Student: The target is a DUF433 domain-containing protein from Halobacteriales: MTQIVSTEGTLGGEPRIDGRRIGVLHIAARVIDKGEHPEDVAADYELDLAAVHHALAYYYDHPDEMQEWREKKHQAAQRAHERQLDPEKFRQHA

The starting antibody Fv, with heavy (HC) and light (LC) chains each numbered sequentially, is: VH: QVQLQQSGPRLVRPSQTLSLTCAISGDSISSEDDAWSWIRQSPSRGLEWLGRTYYFKKWQNDYAVSVKSRITVNPDTSRNQFTLQLNSVTPEDTALYYCARANYYVTSFGSFVFFYWGQGTLVTVSS VL: QSALTQPASVSGSPGQSITISCTGTSSDVRRFDYVNWYQQHPDKAPKVLLYEVSLRLSGVSSRFSGSKSGNTASLTISGLQAEDQADYHCSSYANPRELVFGGGTKLTVL

Tutor: Every structure and binding effect discussed here comes from a prediction model, not a laboratory measurement.

Student: Is HC F56I likely to strengthen binding?

Tutor: No, it is predicted to weaken it. In CDR-H2, HC F56 rests against the target loop residues T10, R16, G19, R20 and R21. With isoleucine, the complex has no reliable modelled arrangement, so there are no new contacts to compare. A broad, flat ring may cover this patch better than a branched side chain.

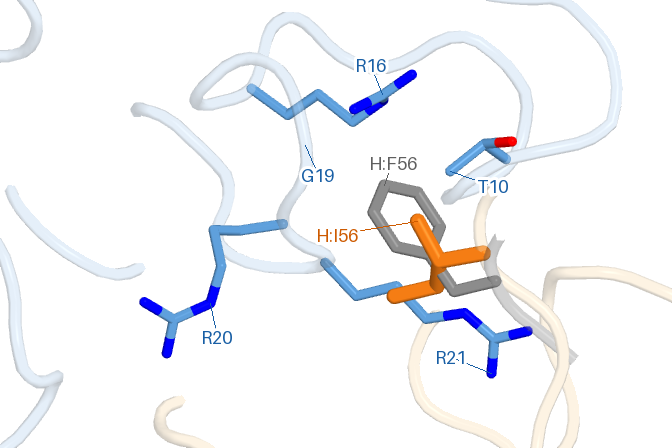
HC F56I is shown beside target T10, R16, G19, R20 and R21, with the old side chain gray, the new one orange and the target's residues blue. These views use one predicted model apiece and draw its polar contacts as dashes; a bond that most other predictions lack is treated as absent in the text.

Student: In what direction, if any, would HC E32L move binding?

Tutor: Downward, by prediction. HC E32 in CDR-H1 touches and hydrogen-bonds to target T10, and has a backbone hydrogen bond with target R21. The leucine variant cannot be placed with confidence, but its side chain cannot hydrogen-bond, which is a plausible cost. The starting design remains the template, meaning the best design so far.

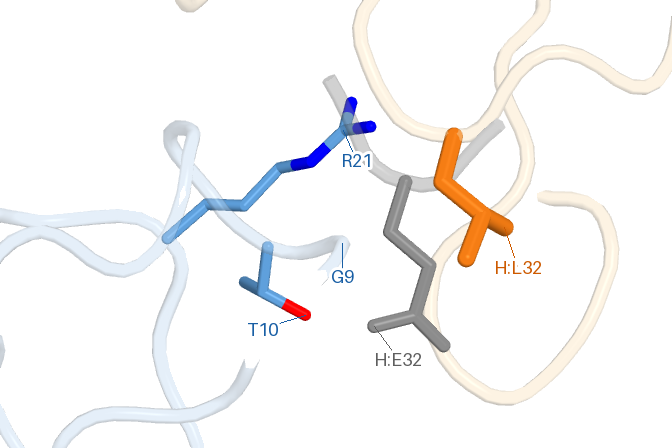
HC E32L is shown with target G9, T10 and R21.

Student: I need a binder at least as good as the template. Does LC P96I clear that bar?

Tutor: Yes, and it is predicted to surpass it by far. The CDR-L3 proline lies against target D44, whereas isoleucine lies against target Y45. HC S108 also gains a backbone hydrogen bond with that tyrosine, and HC Y104 a hydrogen bond to target R21. A larger nonpolar side chain probably suits the aromatic surface, and removing proline may let the loop adjust. LC P96I enters the template.

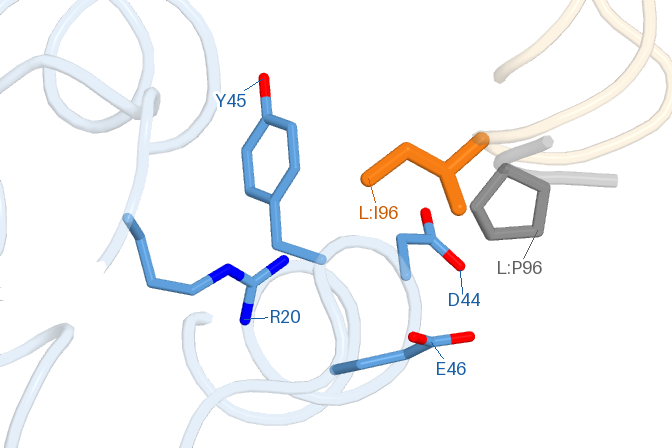
LC P96I is shown with target R20, D44, Y45 and E46.

Student: Summarise the binding consequence of LC R97Y.

Tutor: Reduced binding is predicted. LC R97 in CDR-L3 forms a salt bridge with target E46. Tyrosine still hydrogen-bonds to that glutamate, but a neutral partner apparently does not make up for the lost positive charge.

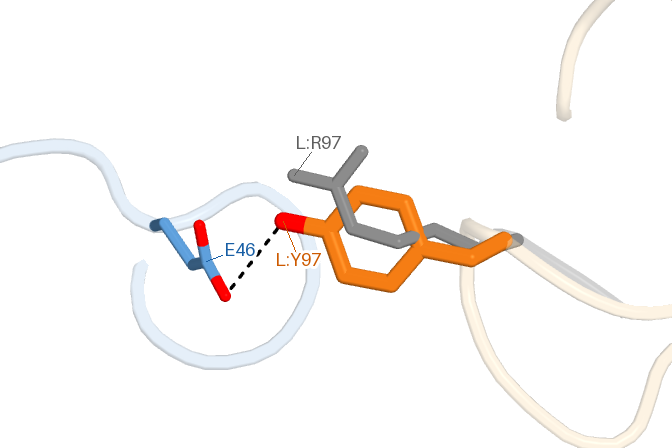
LC R97Y is shown with target E46.

Student: Is LC Y93R likely to strengthen binding?

Tutor: No, weaker binding is expected. This CDR-L3 tyrosine only grazes target R30 and D44. Arginine forms a salt bridge with target D44 but sits near the positive target R30. Meanwhile, LC R30 trades its bridge with target D44 for one with target D40. The new charge may simply displace an existing partner while meeting repulsion of its own.

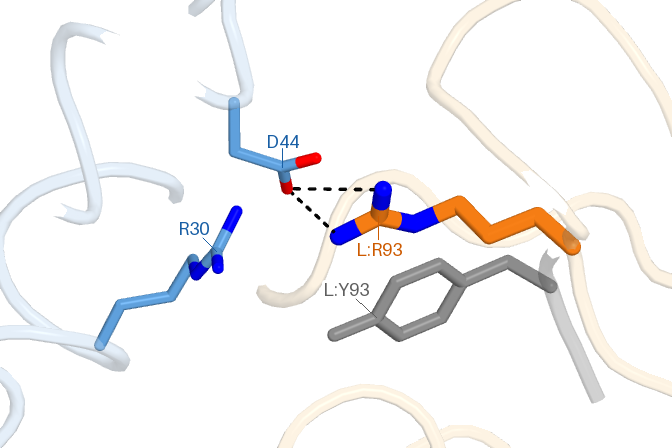
LC Y93R is shown with target R30 and D44.

Student: Which way, if at all, would HC Y105V move binding?

Tutor: Downward, in the model. HC Y105 in CDR-H3 contacts target L11, K73 and A76. Valine keeps the contact with target L11 and a backbone hydrogen bond with target K73, but loses the packing against both helix residues. It seems too short to span loop and helix.

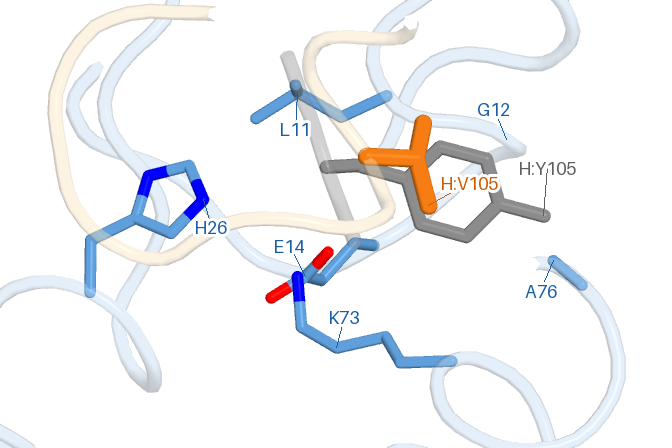
HC Y105V is shown with target L11, G12, E14, H26, K73 and A76.

Student: Does HC T107L + HC F109H at least match the template?

Tutor: No, its predicted binding falls short. In CDR-H3, HC L107 keeps the backbone hydrogen bond with target H26. HC F109 leans on target R30, and histidine adds a hydrogen bond there and contact with target Y45. However, HC Y104 loses its hydrogen bonds with target R21 and H26, and HC S108 its bond with target Y45. Those losses may outweigh the gains, though this step cannot separate the two edits.

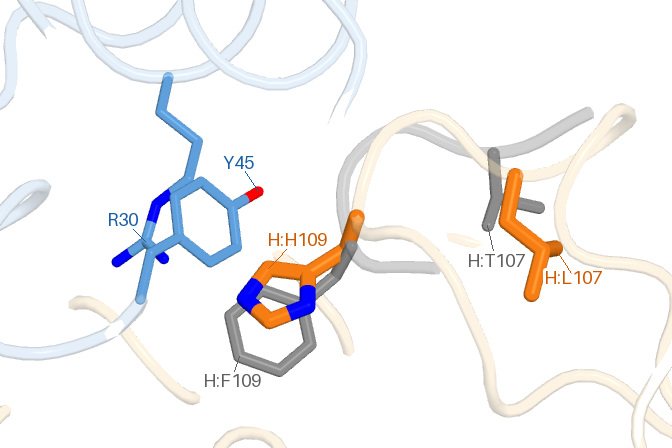
HC T107L + HC F109H is shown with target R30 and Y45.

Student: Sum up what LC D33Y does to binding.

Tutor: It lowers predicted binding. Both residues at this CDR-L1 position touch target K34, and tyrosine removes a negative charge near target E36, which might seem helpful. HC Y104 loses its hydrogen bond to target R21 elsewhere, but the contacts do not clearly explain the result.

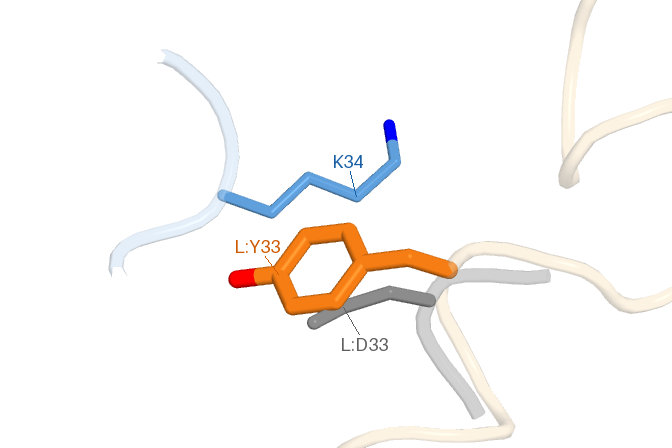
LC D33Y is shown with target K34.

Student: Is LC R30S likely to strengthen binding?

Tutor: No, the prediction is that it weakens it. LC R30 in CDR-L1 forms salt bridges with target E36 and D44 and touches target D40. Serine retains only a contact with target E36. Pairing with this acidic patch appears to be worth more than relieving the repulsion from target R30.

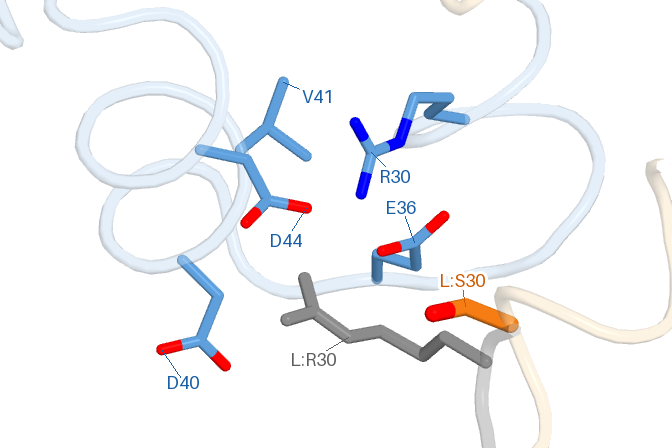
LC R30S is shown with target R30, E36, D40, V41 and D44.

Student: In what direction would HC F56I move binding now that the template carries LC P96I?

Tutor: Sharply downward, by prediction. Here the phenylalanine covers target T10, G19, R20 and R21, and the isoleucine variant again has no dependable placement. Seeing a loss in both backgrounds supports the idea that this patch prefers a ring.

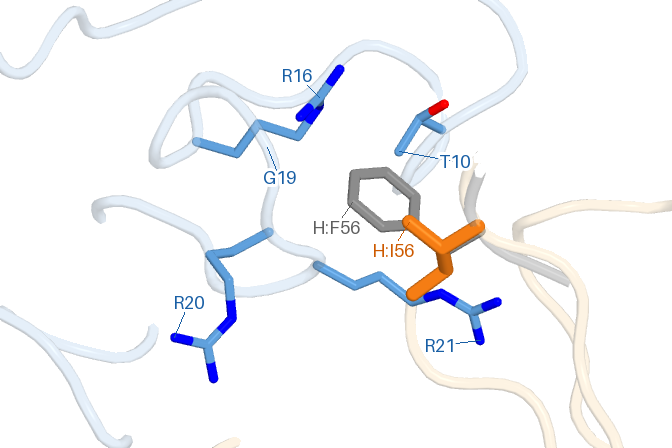
HC F56I is shown with target T10, R16, G19, R20 and R21.

Student: I need to equal the template or better. Does HC Y104E + HC S108T manage that?

Tutor: Yes, it roughly matches it in predicted binding. In CDR-H3, glutamate replaces tyrosine's packing and hydrogen bond at target R21 with a salt bridge, keeping the backbone bond with target H26. Threonine only brushes target L25, H26 and A29, and the backbone bond with target Y45 passes from HC S108 to HC F109. These look like even trades, although one edit could mask the other. Neither is carried forward.

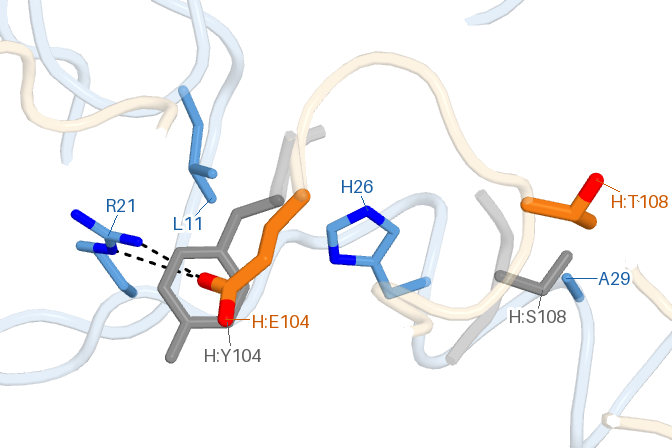
HC Y104E + HC S108T is shown with target L11, R21, H26 and A29.

Student: Summarise the binding consequence of HC S111F.

Tutor: Enhanced binding is predicted. Neither residue at this CDR-H3 position holds a consistent contact with the target, and the only gain is HC E32 settling against target T10, so the contacts explain little. The ring might help shape the loop. HC S111F joins the template.

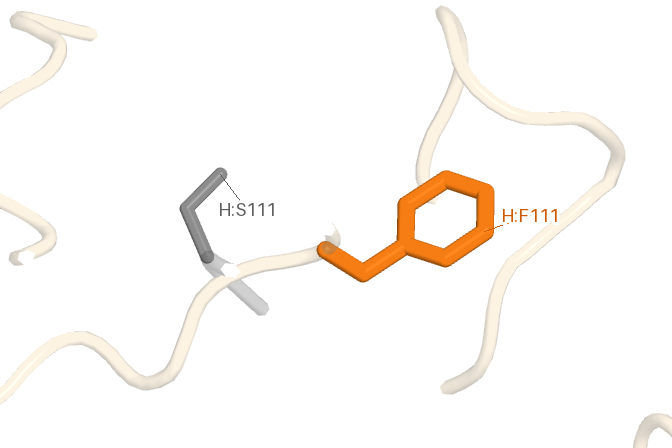
HC S111F is shown with no target residue close enough to be drawn.

Student: Is HC Y105F likely to strengthen binding?

Tutor: No, it is expected to weaken it. Phenylalanine keeps tyrosine's contacts with target L11, G12, K73 and A76 and adds target E14, W69 and K72, so local packing does not explain the drop. Elsewhere, HC F109 leaves target Y45, and target R83 gains both a salt bridge with HC D27 and a like-charged neighbour in HC R101. Since valine also does worse, the whole tyrosine, hydroxyl included, may help position the loop.

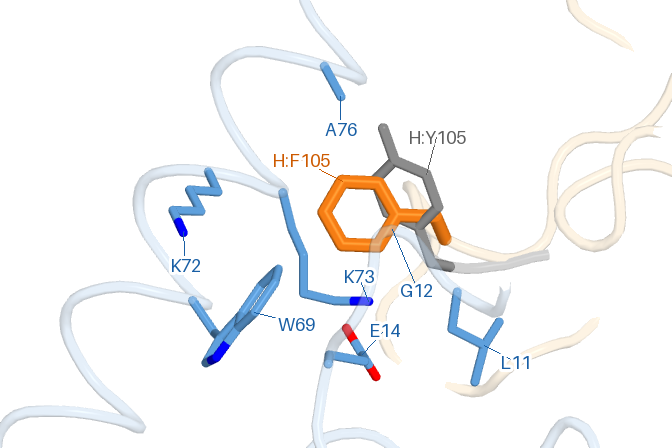
HC Y105F is shown with target L11, G12, E14, W69, K72, K73 and A76.

Student: In what direction, if any, would HC G110P + LC Y93W move binding?

Tutor: Upward, in the model. The CDR-H3 glycine has no lasting target contact, while proline rests on target H26. The tryptophan, like the tyrosine before it, only skims target R30 and D44. HC Y105 shifts away from target G12 and onto target A77 and A80. Proline may stiffen the loop in a useful shape, but this step cannot credit either edit alone. Both enter the template.

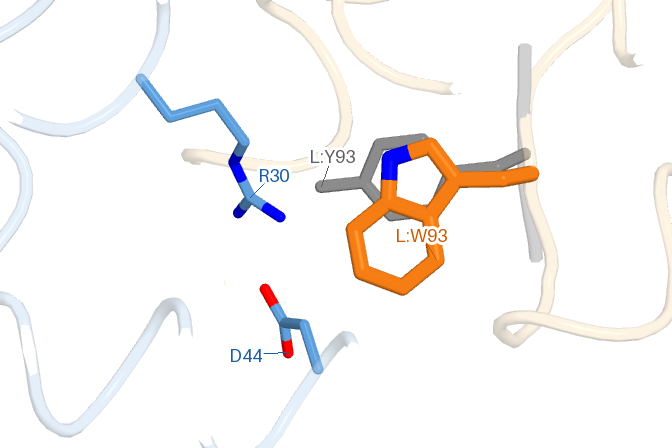
LC Y93W is shown with target R30 and D44.

Student: Is HC P110G + HC F111P at least as good as that template?

Tutor: No, it is predicted to fall far short. In the template, HC P110 meets target H26, and HC F111 now lies against target L11 and R21. Neither replacement keeps a stable target contact. Moving the proline along and removing the ring probably costs both loop shape and packing, in unknown shares.

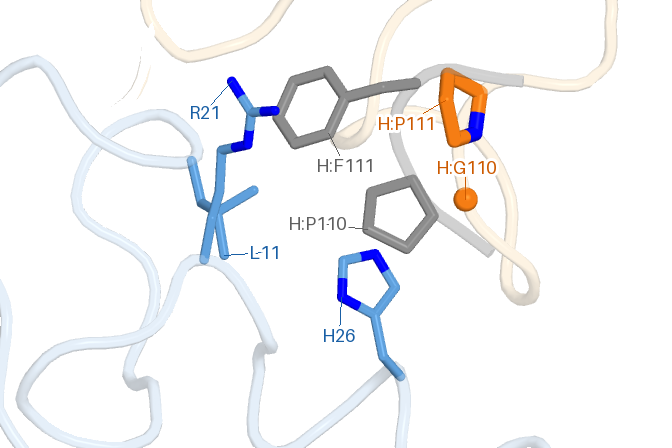
HC P110G + HC F111P is shown with target L11, R21 and H26.

Student: Sum up the effect of HC F111I alone.

Tutor: Greatly reduced binding is predicted. Isoleucine does not maintain the ring's contacts with target L11 and R21. Its neighbours shift too, with HC Y104 leaving target G12 and K73, and HC Y105 leaving target A77. Being nonpolar is apparently not enough here, which points to the ring's size and shape.

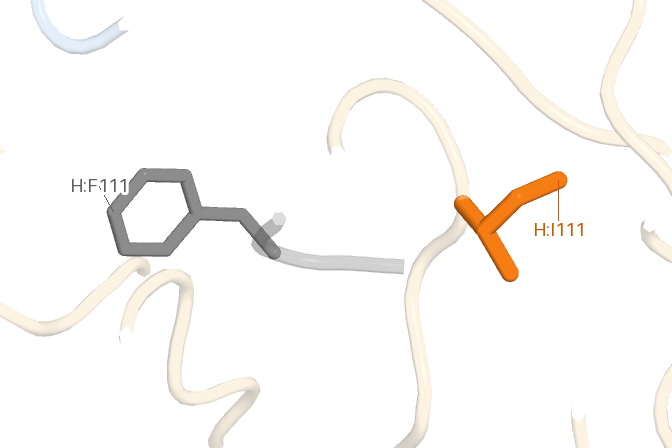
HC F111I is shown with the old binder laid onto the new pose and no target residue close enough to be drawn.

Student: Is HC F111R likely to strengthen binding?

Tutor: No, it is predicted to weaken it greatly. Arginine also loses the contacts with target L11 and R21, while HC Y104 loses its packing on target G12 and its backbone bond with target H26. Positive charge may be unwelcome near target R21, but the missing ring is what all the weaker variants at this position share.

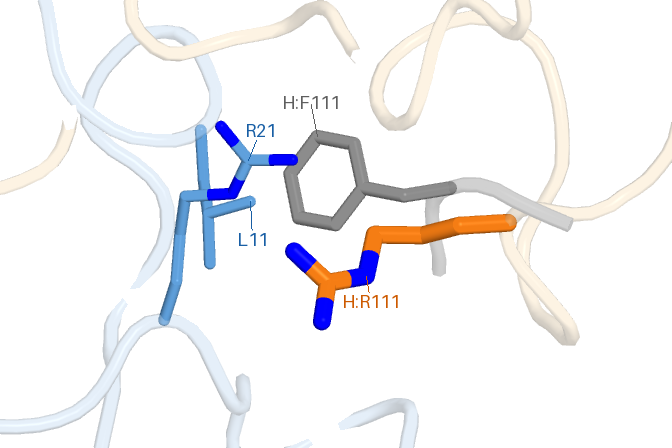
HC F111R is shown with target L11 and R21.

Student: Which design is best overall?

Tutor: It is the template carrying HC G110P + HC S111F + LC Y93W + LC P96I, which has a confidently modelled interface and is predicted to bind far better than the start. Its sequence is: VH: QVQLQQSGPRLVRPSQTLSLTCAISGDSISSEDDAWSWIRQSPSRGLEWLGRTYYFKKWQNDYAVSVKSRITVNPDTSRNQFTLQLNSVTPEDTALYYCARANYYVTSFPFFVFFYWGQGTLVTVSS VL: QSALTQPASVSGSPGQSITISCTGTSSDVRRFDYVNWYQQHPDKAPKVLLYEVSLRLSGVSSRFSGSKSGNTASLTISGLQAEDQADYHCSSWANIRELVFGGGTKLTVL

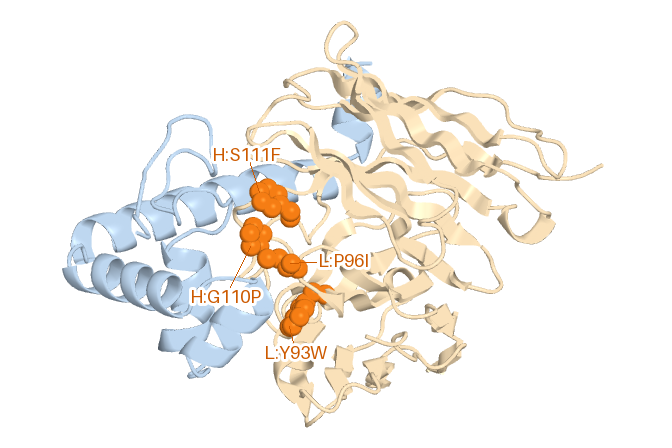
The whole final complex is shown with the target pale blue, the binder pale orange and the side chains that differ from the start as orange spheres.

Student: What does this target want from a binder?

Tutor: The predictions favor aromatic rings against the target's loops, with HC F56 around target G19 to R21 and HC F111 against target L11 and R21. They also favor tyrosine at HC 105, along the target helix from K73 to A80, and a hydrogen-bonding glutamate at HC 32 for target T10. Across the target's acidic stretch, they favor positive charge, with LC R30 pairing with target E36 and D44 and LC R97 with target E46, beside a nonpolar LC I96 on target Y45. HC P110 and LC W93 are supported as a pair.

They argue against swapping those heavy-chain rings for branched side chains, removing the hydroxyl of HC Y105, giving up either arginine or LC D33, and adding a positive charge at LC 93 beside target R30. Extra contacts alone do not ensure better predicted binding, so judge each edit by what its neighbours gain and lose as well.